The target is a DUF1508 domain-containing protein from Zunongwangia, or possibly one domain of it. The site combines strands and loops, with both hydrophobic and charged side chains.

Target sequence: MYFKIYKESVGVFRFEFETVHGSFLFKGIGAFRSVDHCMKGITYFKSQSMYDSFFSRETDSGDNPYFLLVDQAGKRLGISDIYSSFTLMEQDINDLKNQIYAAPVEVILE

The starting binder is a helical miniprotein of 84 residues: MRRRRIRREARRLLRRIERAIRRGRDAVSLLRELERLSEFMSDELGDAVLRLEFYLKRRGPRADRRRVERLFRDIVEAFNRDNR

This is the structural model for those sequences.
């Protein structure tokens, strides 16, 4: 599992968290000014990832589960993909708590 | 602050996204434009847009039509609530 920082356009950077097979797990919400700005966001995620309160459990209008990654004030920092079950979502949350802190960061320029 | 202009542009994007979904065309770039506008509107709208954007990016042509329609309905409902 790893963070991927990429340039979307001039002055617009984003980051995602993926498996080594390229499956998307979650994305940082919003656009960032630079790789360094993305790294500050990623550093915050790593600092909070062990806490269950970092993961806000949500459902869409069809009761499909997803999670948000939130700061202590409830600001939305990240968003997951849609899950087919709460069990699958909770399994991924548990894995993420164990893996985000040490996850490497890959920067994709171009 | 030009909320009326941003809301008008967002409504135009919603109509284009709806047509793209109905015709089976790629809506991801339009959803990215709407995501950008939602930063000036509401968190609920932004979350709903992101959910559909990433579902379509991951599933592509294999996306379940009923789920796409539900996720799009969430966007429309959030858009309508933004002005409350």
């Amino acid at each position: 599992m790893y963070f991927k920082i990429y340039k979307e356009s001039v002055g617009v950077f984003r980051f995602e968290f993926e498996t080594v097979h390229g499956s998307f797990l979650f994305k940082g919400i919003g656009a960032f000014r630079s790789v360094d700005h993305c790294m500050k966001g990623i550093t915050y995620f790593k600092s909070q990832s062990m806490y269950d309160s970092f993961f806000s459990r949500e459902t869409d209008s069809g009761d499909n589960p997803y999670f948000l990654l939130v700061d202590q004030a409830g600001k939305r920092l990240g968003i997951s993909d849609i899950y087919s079950s709460f069990t699958l979502m909770e399994q991924d949350i548990n894995d993420l708590k164990n893996q985000i802190y040490a996850a490497p960061v890959e920067v994709i320029l171009e | 602050m030009r909320r009326r202009r941003i809301r008008r542009e967002a409504r135009r994007l919603l109509r284009r996204i709806e047509r793209a979904i109905r015709r089976g065309r790629d809506a991801v770039s339009l959803l990215r434009e709407l995501e950008r506008l939602s930063e000036f509107m509401s968190d609920e709208l932004g979350d709903a847009v992101l959910r559909l954007e990433f579902y379509l990016k991951r599933r592509g042509p294999r996306a379940d039509r009923r789920r796409v329609e539900r996720l799009f309905r969430d966007i429309v409902e959030a858009f309508n609530r933004d002005n409350r």

All structures and binding outcomes here are predicted, and none is measured. Every swap is in the binder, and each candidate is built on and compared with the current lead, initially the starting design.

Problem: E53, on helix 3, forms a salt bridge with target K27. What does E53->L do?

Solution: Computed binding goes up, and this becomes the current lead. L53 has no steady target contact, but binder F54 now reaches target I79, while binder E35 and K57 lose salt bridges. The contacts do not clearly explain the gain.

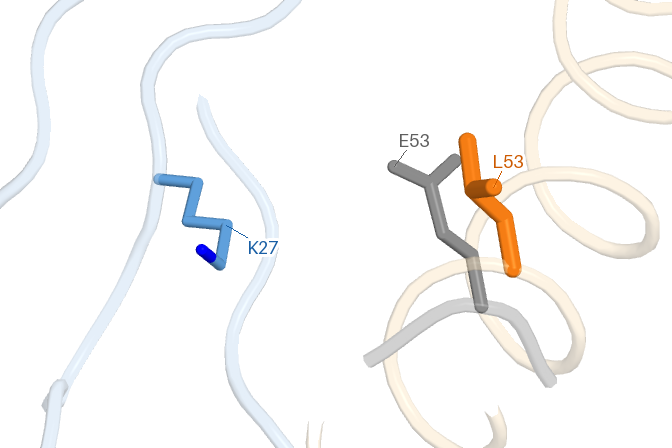
E53->L near target K27, with the old side chain gray, the new one orange and target residues blue. The close-ups each come from a single predicted structure, whose polar contacts are dashed; the text follows the consensus of the predictions, so the two can differ.

Problem: R32, on helix 2, pairs with target E8 and lies against target R14. On helix 3, D47 meets target L68 and R76, and R51 meets target D60, Y66 and I82. How do R32->W, D47->E and R51->M fare?

Solution: They are predicted to be severely damaging, leaving no reliable binding mode. Losing the arginines' polar contacts may matter, but no swap is isolated.

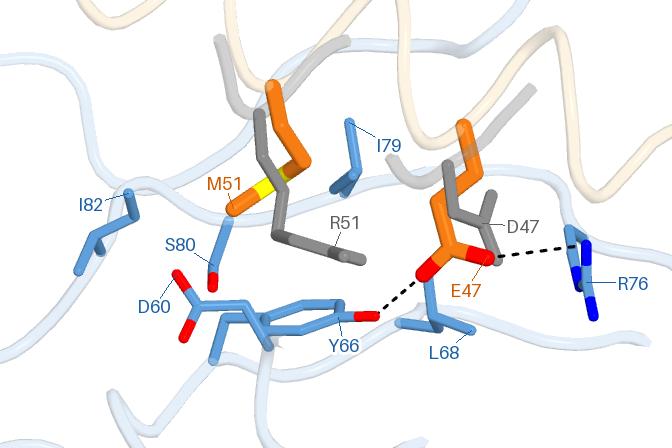
D47->E and R51->M among target D60, Y66, L68 and R76.

Problem: L50, on helix 3, rests against target I29 and I79. D74, on helix 4, hydrogen-bonds to target S61 near the like-charged target D60. What follows from L50->S with D74->I?

Solution: The pair is computed to be unfavorable, and the binder's placement becomes uncertain. Serine probably covers the isoleucines poorly, and an isoleucine side chain cannot hydrogen-bond, so either could contribute.

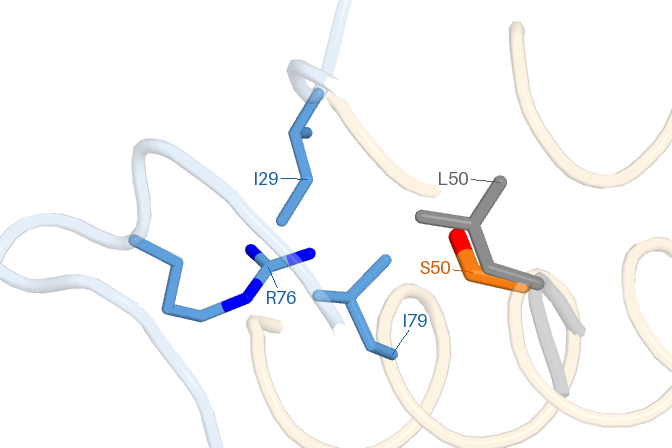
L50->S laid onto the earlier pose, with target I29, R76 and I79.

Problem: On helix 3, G46 grazes target R76 and F54 contacts target K27 and I79, while D74 bonds to target S61. What about G46->D, F54->Y and D74->T?

Solution: The set is predicted to be neutral, so the current lead stays. D46 forms a salt bridge with target R76, Y54 lies against target F24 and K27, and T74 only brushes the target. Gains and losses may cancel.

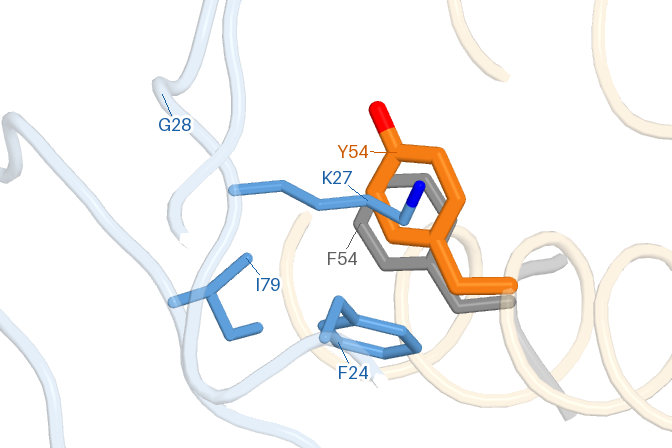
F54->Y beside target F24, K27 and I79.

Problem: R32 pairs with target E8 but also presses against the positive target R14. What happens with R32->I alone?

Solution: This candidate is expected to be a weaker binder, with no dependable pose. In this version of the binder, the salt bridge may be worth more than the repulsion costs.

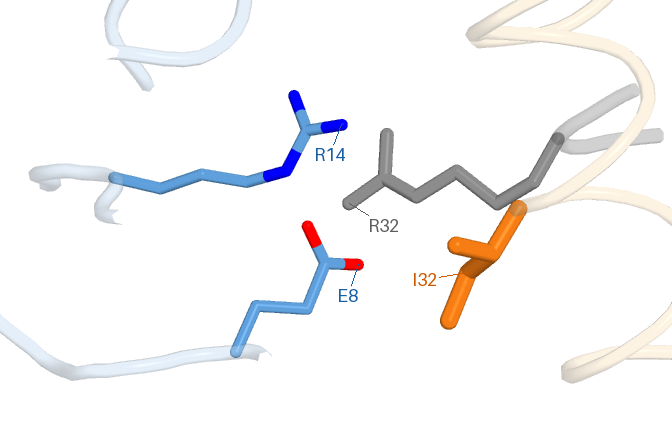
R32->I with target E8 and R14.

Problem: The ring of F54 touches target K27 and I79. How does F54->E compare?

Solution: It is predicted to be tolerated, with too little change to replace the current lead. E54 leans on target K27 and forms a salt bridge with it, though near the negative target E16. Charge pairing may make up for the lost ring.

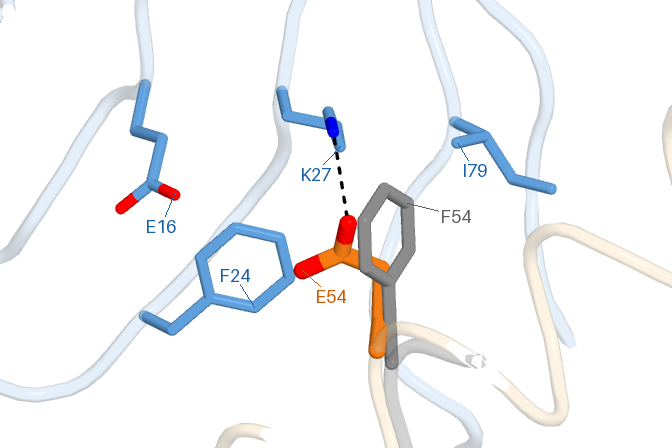
F54->E among target E16, F24, K27 and I79.

Problem: E69, I75 and N83, on helix 4, make no steady target contact. What do E69->R, I75->A and N83->H change?

Solution: Computed binding stays about level, and the swaps are not kept. The new residues also stay clear of the target, which probably explains the indifference.

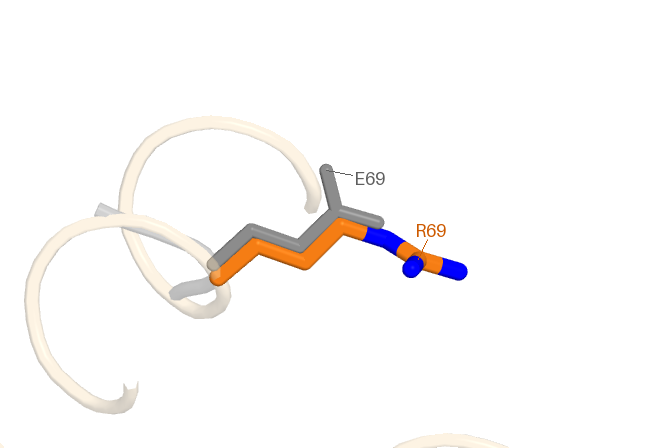
E69->R, with no target residue close enough to draw.

Problem: F54 still sits against target K27 and I79. What is the effect of F54->A?

Solution: Computed binding goes down sharply, and the model cannot place the binder with confidence. Since tyrosine and glutamate are accommodated, the position seems to need enough side chain to reach target K27, aromatic or not.

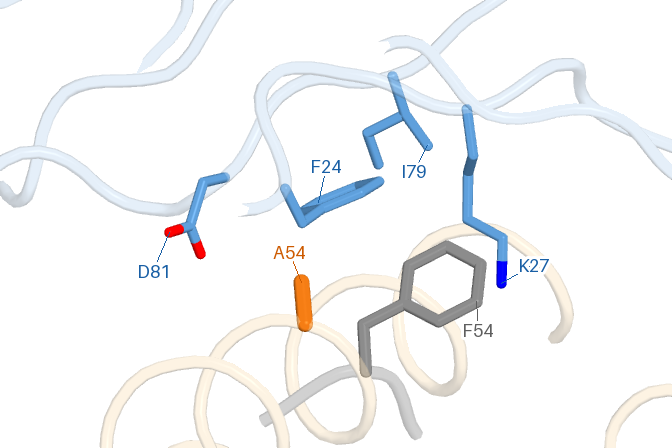
F54->A near target F24, K27, I79 and D81.

Problem: F54 contacts target K27 and I79, and R70, on helix 4, pairs with target D60. Where do F54->I and R70->Q lead?

Solution: Together they are predicted to be highly advantageous, and both enter the current lead. I54 nestles against target F24, K27 and D81, while Q70 hydrogen-bonds to target D60, S61 and N64. Binder E35 gains salt bridges to target R14 and K27, and binder R36 to target E8. Closer fit on several helices is plausible, but neither swap can claim the credit alone.

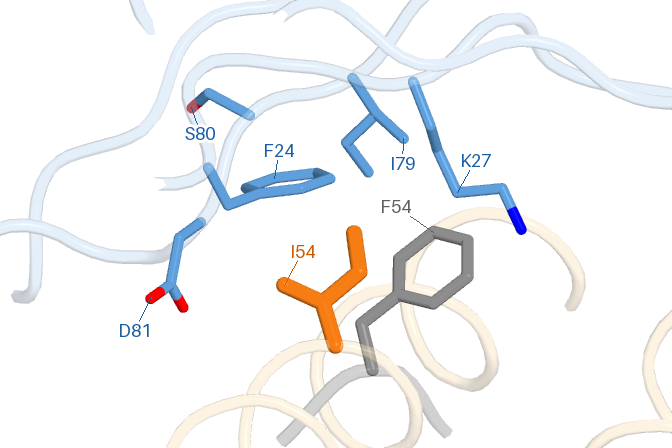
F54->I among target F24, K27, I79 and D81.

Problem: On helix 3, D43 pairs with target R76 and R58 lies against target F24. L71, on helix 4, skims target D60 and I82. What comes of D43->N, R58->A and L71->F?

Solution: This candidate is expected to be a much weaker binder. N43 holds target R76 by a hydrogen bond in place of the salt bridge, A58 leaves target F24, and F71 meets target I82. The lost charge pair and packing are likely causes, though inseparable here.

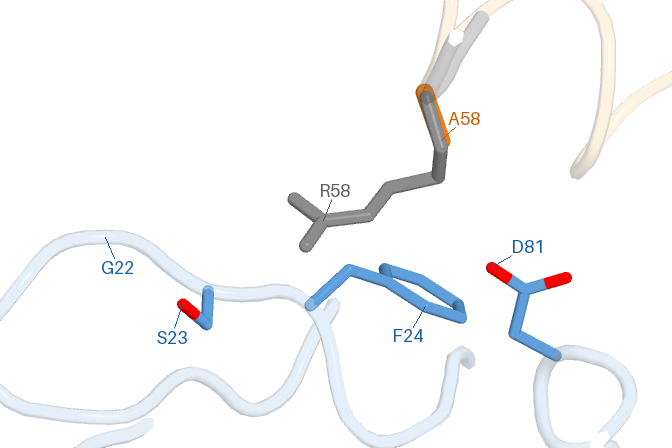
R58->A near target F24 and D81.

Problem: R32 now only grazes target E8, while R3 on helix 1 and N80 on helix 4 have no steady target contact. How do R3->K, R32->I and N80->E fare?

Solution: The trio is predicted to be beneficial and becomes the current lead. I32 settles against target E8, binder R36 adds contacts with target E8 and S9, and K3 and E80 stay off the interface. With R36 already pairing with E8, R32 may have become dispensable, which could explain the contrast with R32->I earlier. The other swaps may also contribute.

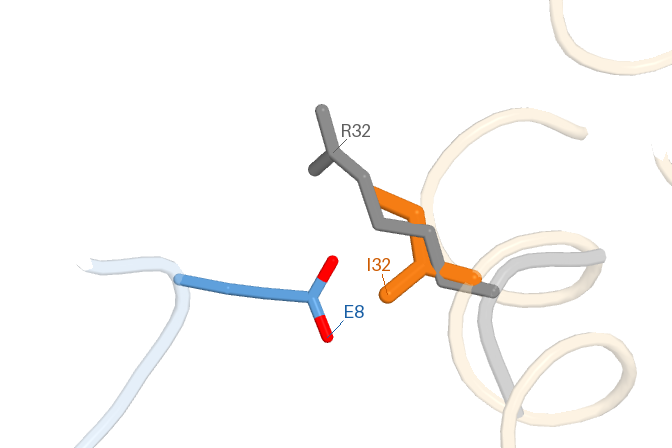
R32->I beside target E8.

Problem: D43 pairs with target R76, D74 bonds to target S61, and F72, on helix 4, has no steady target contact. What do D43->E, F72->L and D74->K bring?

Solution: They are computed to be strongly unfavorable. E43 keeps the salt bridge, K74 keeps the hydrogen bond and L72 stays off the target, though helix 2 loses some packing against target E8 and R14. The contacts do not reveal which swap is responsible.

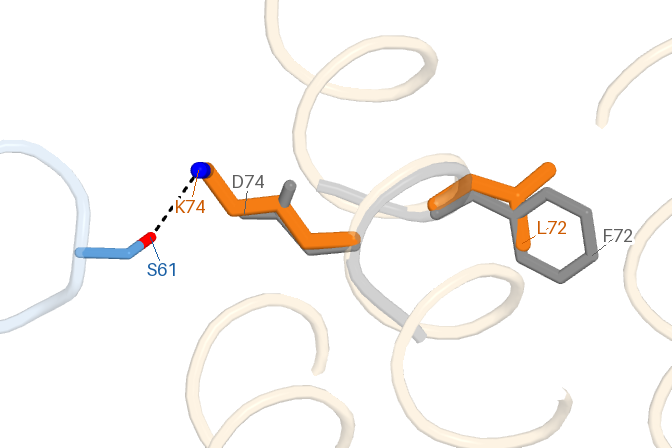
D74->K and F72->L with target S61, the old binder laid onto the new pose.

Problem: E39, on helix 2, pairs with target R14. R51 lies against target D60 and Y66, hydrogen-bonding to the latter. What about E39->D with R51->Y?

Solution: Computed binding goes down steeply, and no trustworthy pose emerges. Aspartate may be too short to reach, and tyrosine may fit poorly where a flexible, positive side chain sat.

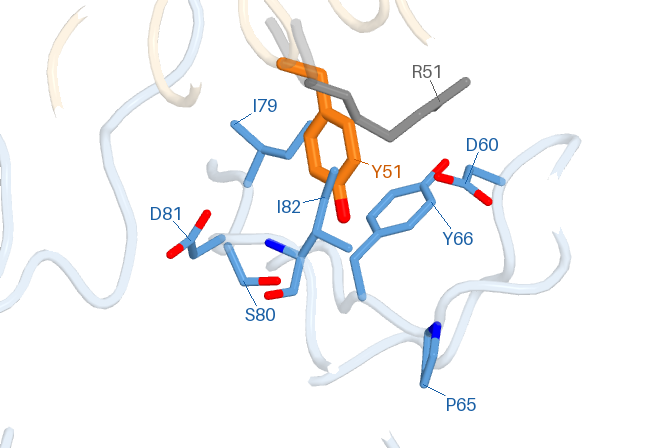
R51->Y near target D60, Y66 and I82.

Problem: D47 touches target I79 and forms a salt bridge with target R76. What does D47->Y do?

Solution: The swap is predicted to be highly deleterious. Y47 contacts target I29 and R76, but the salt bridge is gone, and binder D43 loses its hold on R76 too. The ring probably disrupts the acidic clamp around that arginine.

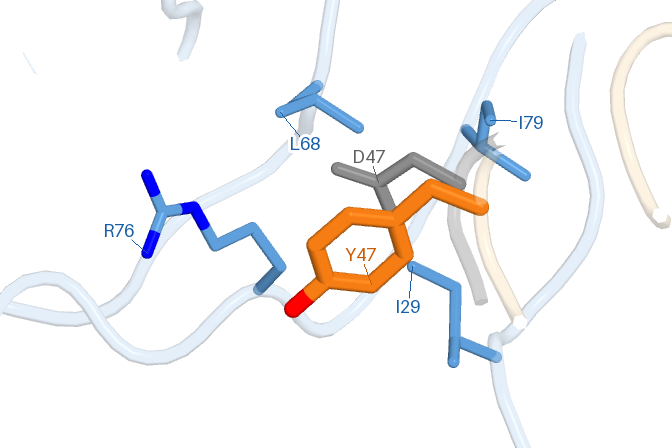
D47->Y among target I29, L68, R76 and I79.

Problem: R51 sits against target D60 and bonds to target Y66. How does R51->E fare by itself?

Solution: It is predicted to be very damaging, with the binding mode left unresolved. Glutamate would put negative charge beside target D60. The candidates carrying methionine or tyrosine here also lose their poses, suggesting that arginine itself matters.

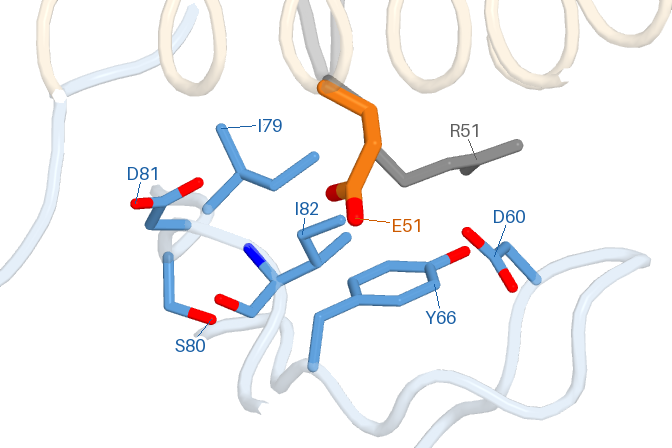
R51->E laid onto the earlier pose, near target D60, Y66 and I82.

Problem: D74 bonds to target S61 while sitting near the like-charged target D60. What follows from D74->H?

Solution: Computed binding goes down by a wide margin. H74 keeps the hydrogen bond and presses against S61, but binder Q70 loses its bond to target D60 and helix 2 loses packing. Extra bulk may shift the binder, a reading consistent with the smaller threonine appearing in a neutral candidate.

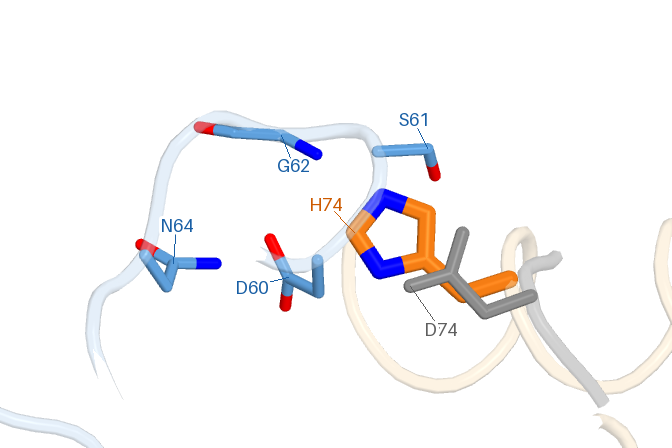
D74->H beside target D60, S61, G62 and N64.

The best design overall carries R3->K, R32->I, E53->L, F54->I, R70->Q and N80->E. It is expected to be a much stronger binder than the start, and its interface is confidently predicted.

Final sequence: MRKRRIRREARRLLRRIERAIRRGRDAVSLLIELERLSEFMSDELGDAVLRLLIYLKRRGPRADRRRVEQLFRDIVEAFERDNR

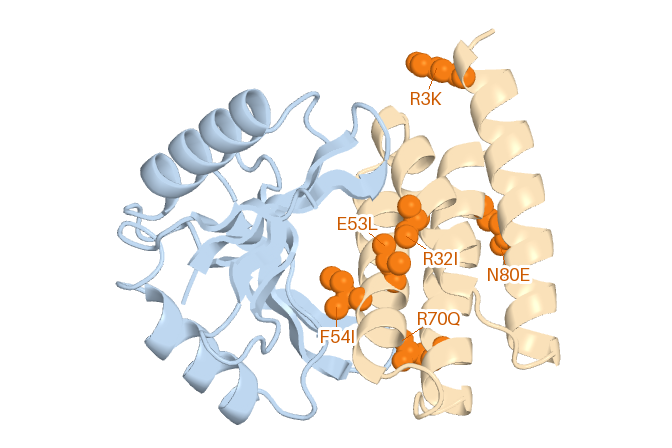
The final complex, with the target pale blue, the binder pale orange and changed side chains as orange spheres.

The predictions favor an interface centered on binder helix 3. They keep the acids D43 and D47 around target R76, the hydrophobic L50 over target I29 and I79, and R51 against target D60 and Y66. Position 54 needs enough side chain to reach target K27, with isoleucine in the best design, and position 53 does better as leucine than as glutamate.

On the flanks, the favored design sets binder E35 and E39 against target R14, R36 and I32 against target E8, and R58 against target F24 and D81. The target stretch from D60 to N64 appears to suit hydrogen-bonding groups of modest size, such as binder Q70 and D74.

The predictions argue against reversing the charge at binder position 51, shrinking 54 to alanine, placing bulky rings at 47 or 74, and removing R32 while it still supplies the salt bridge to target E8.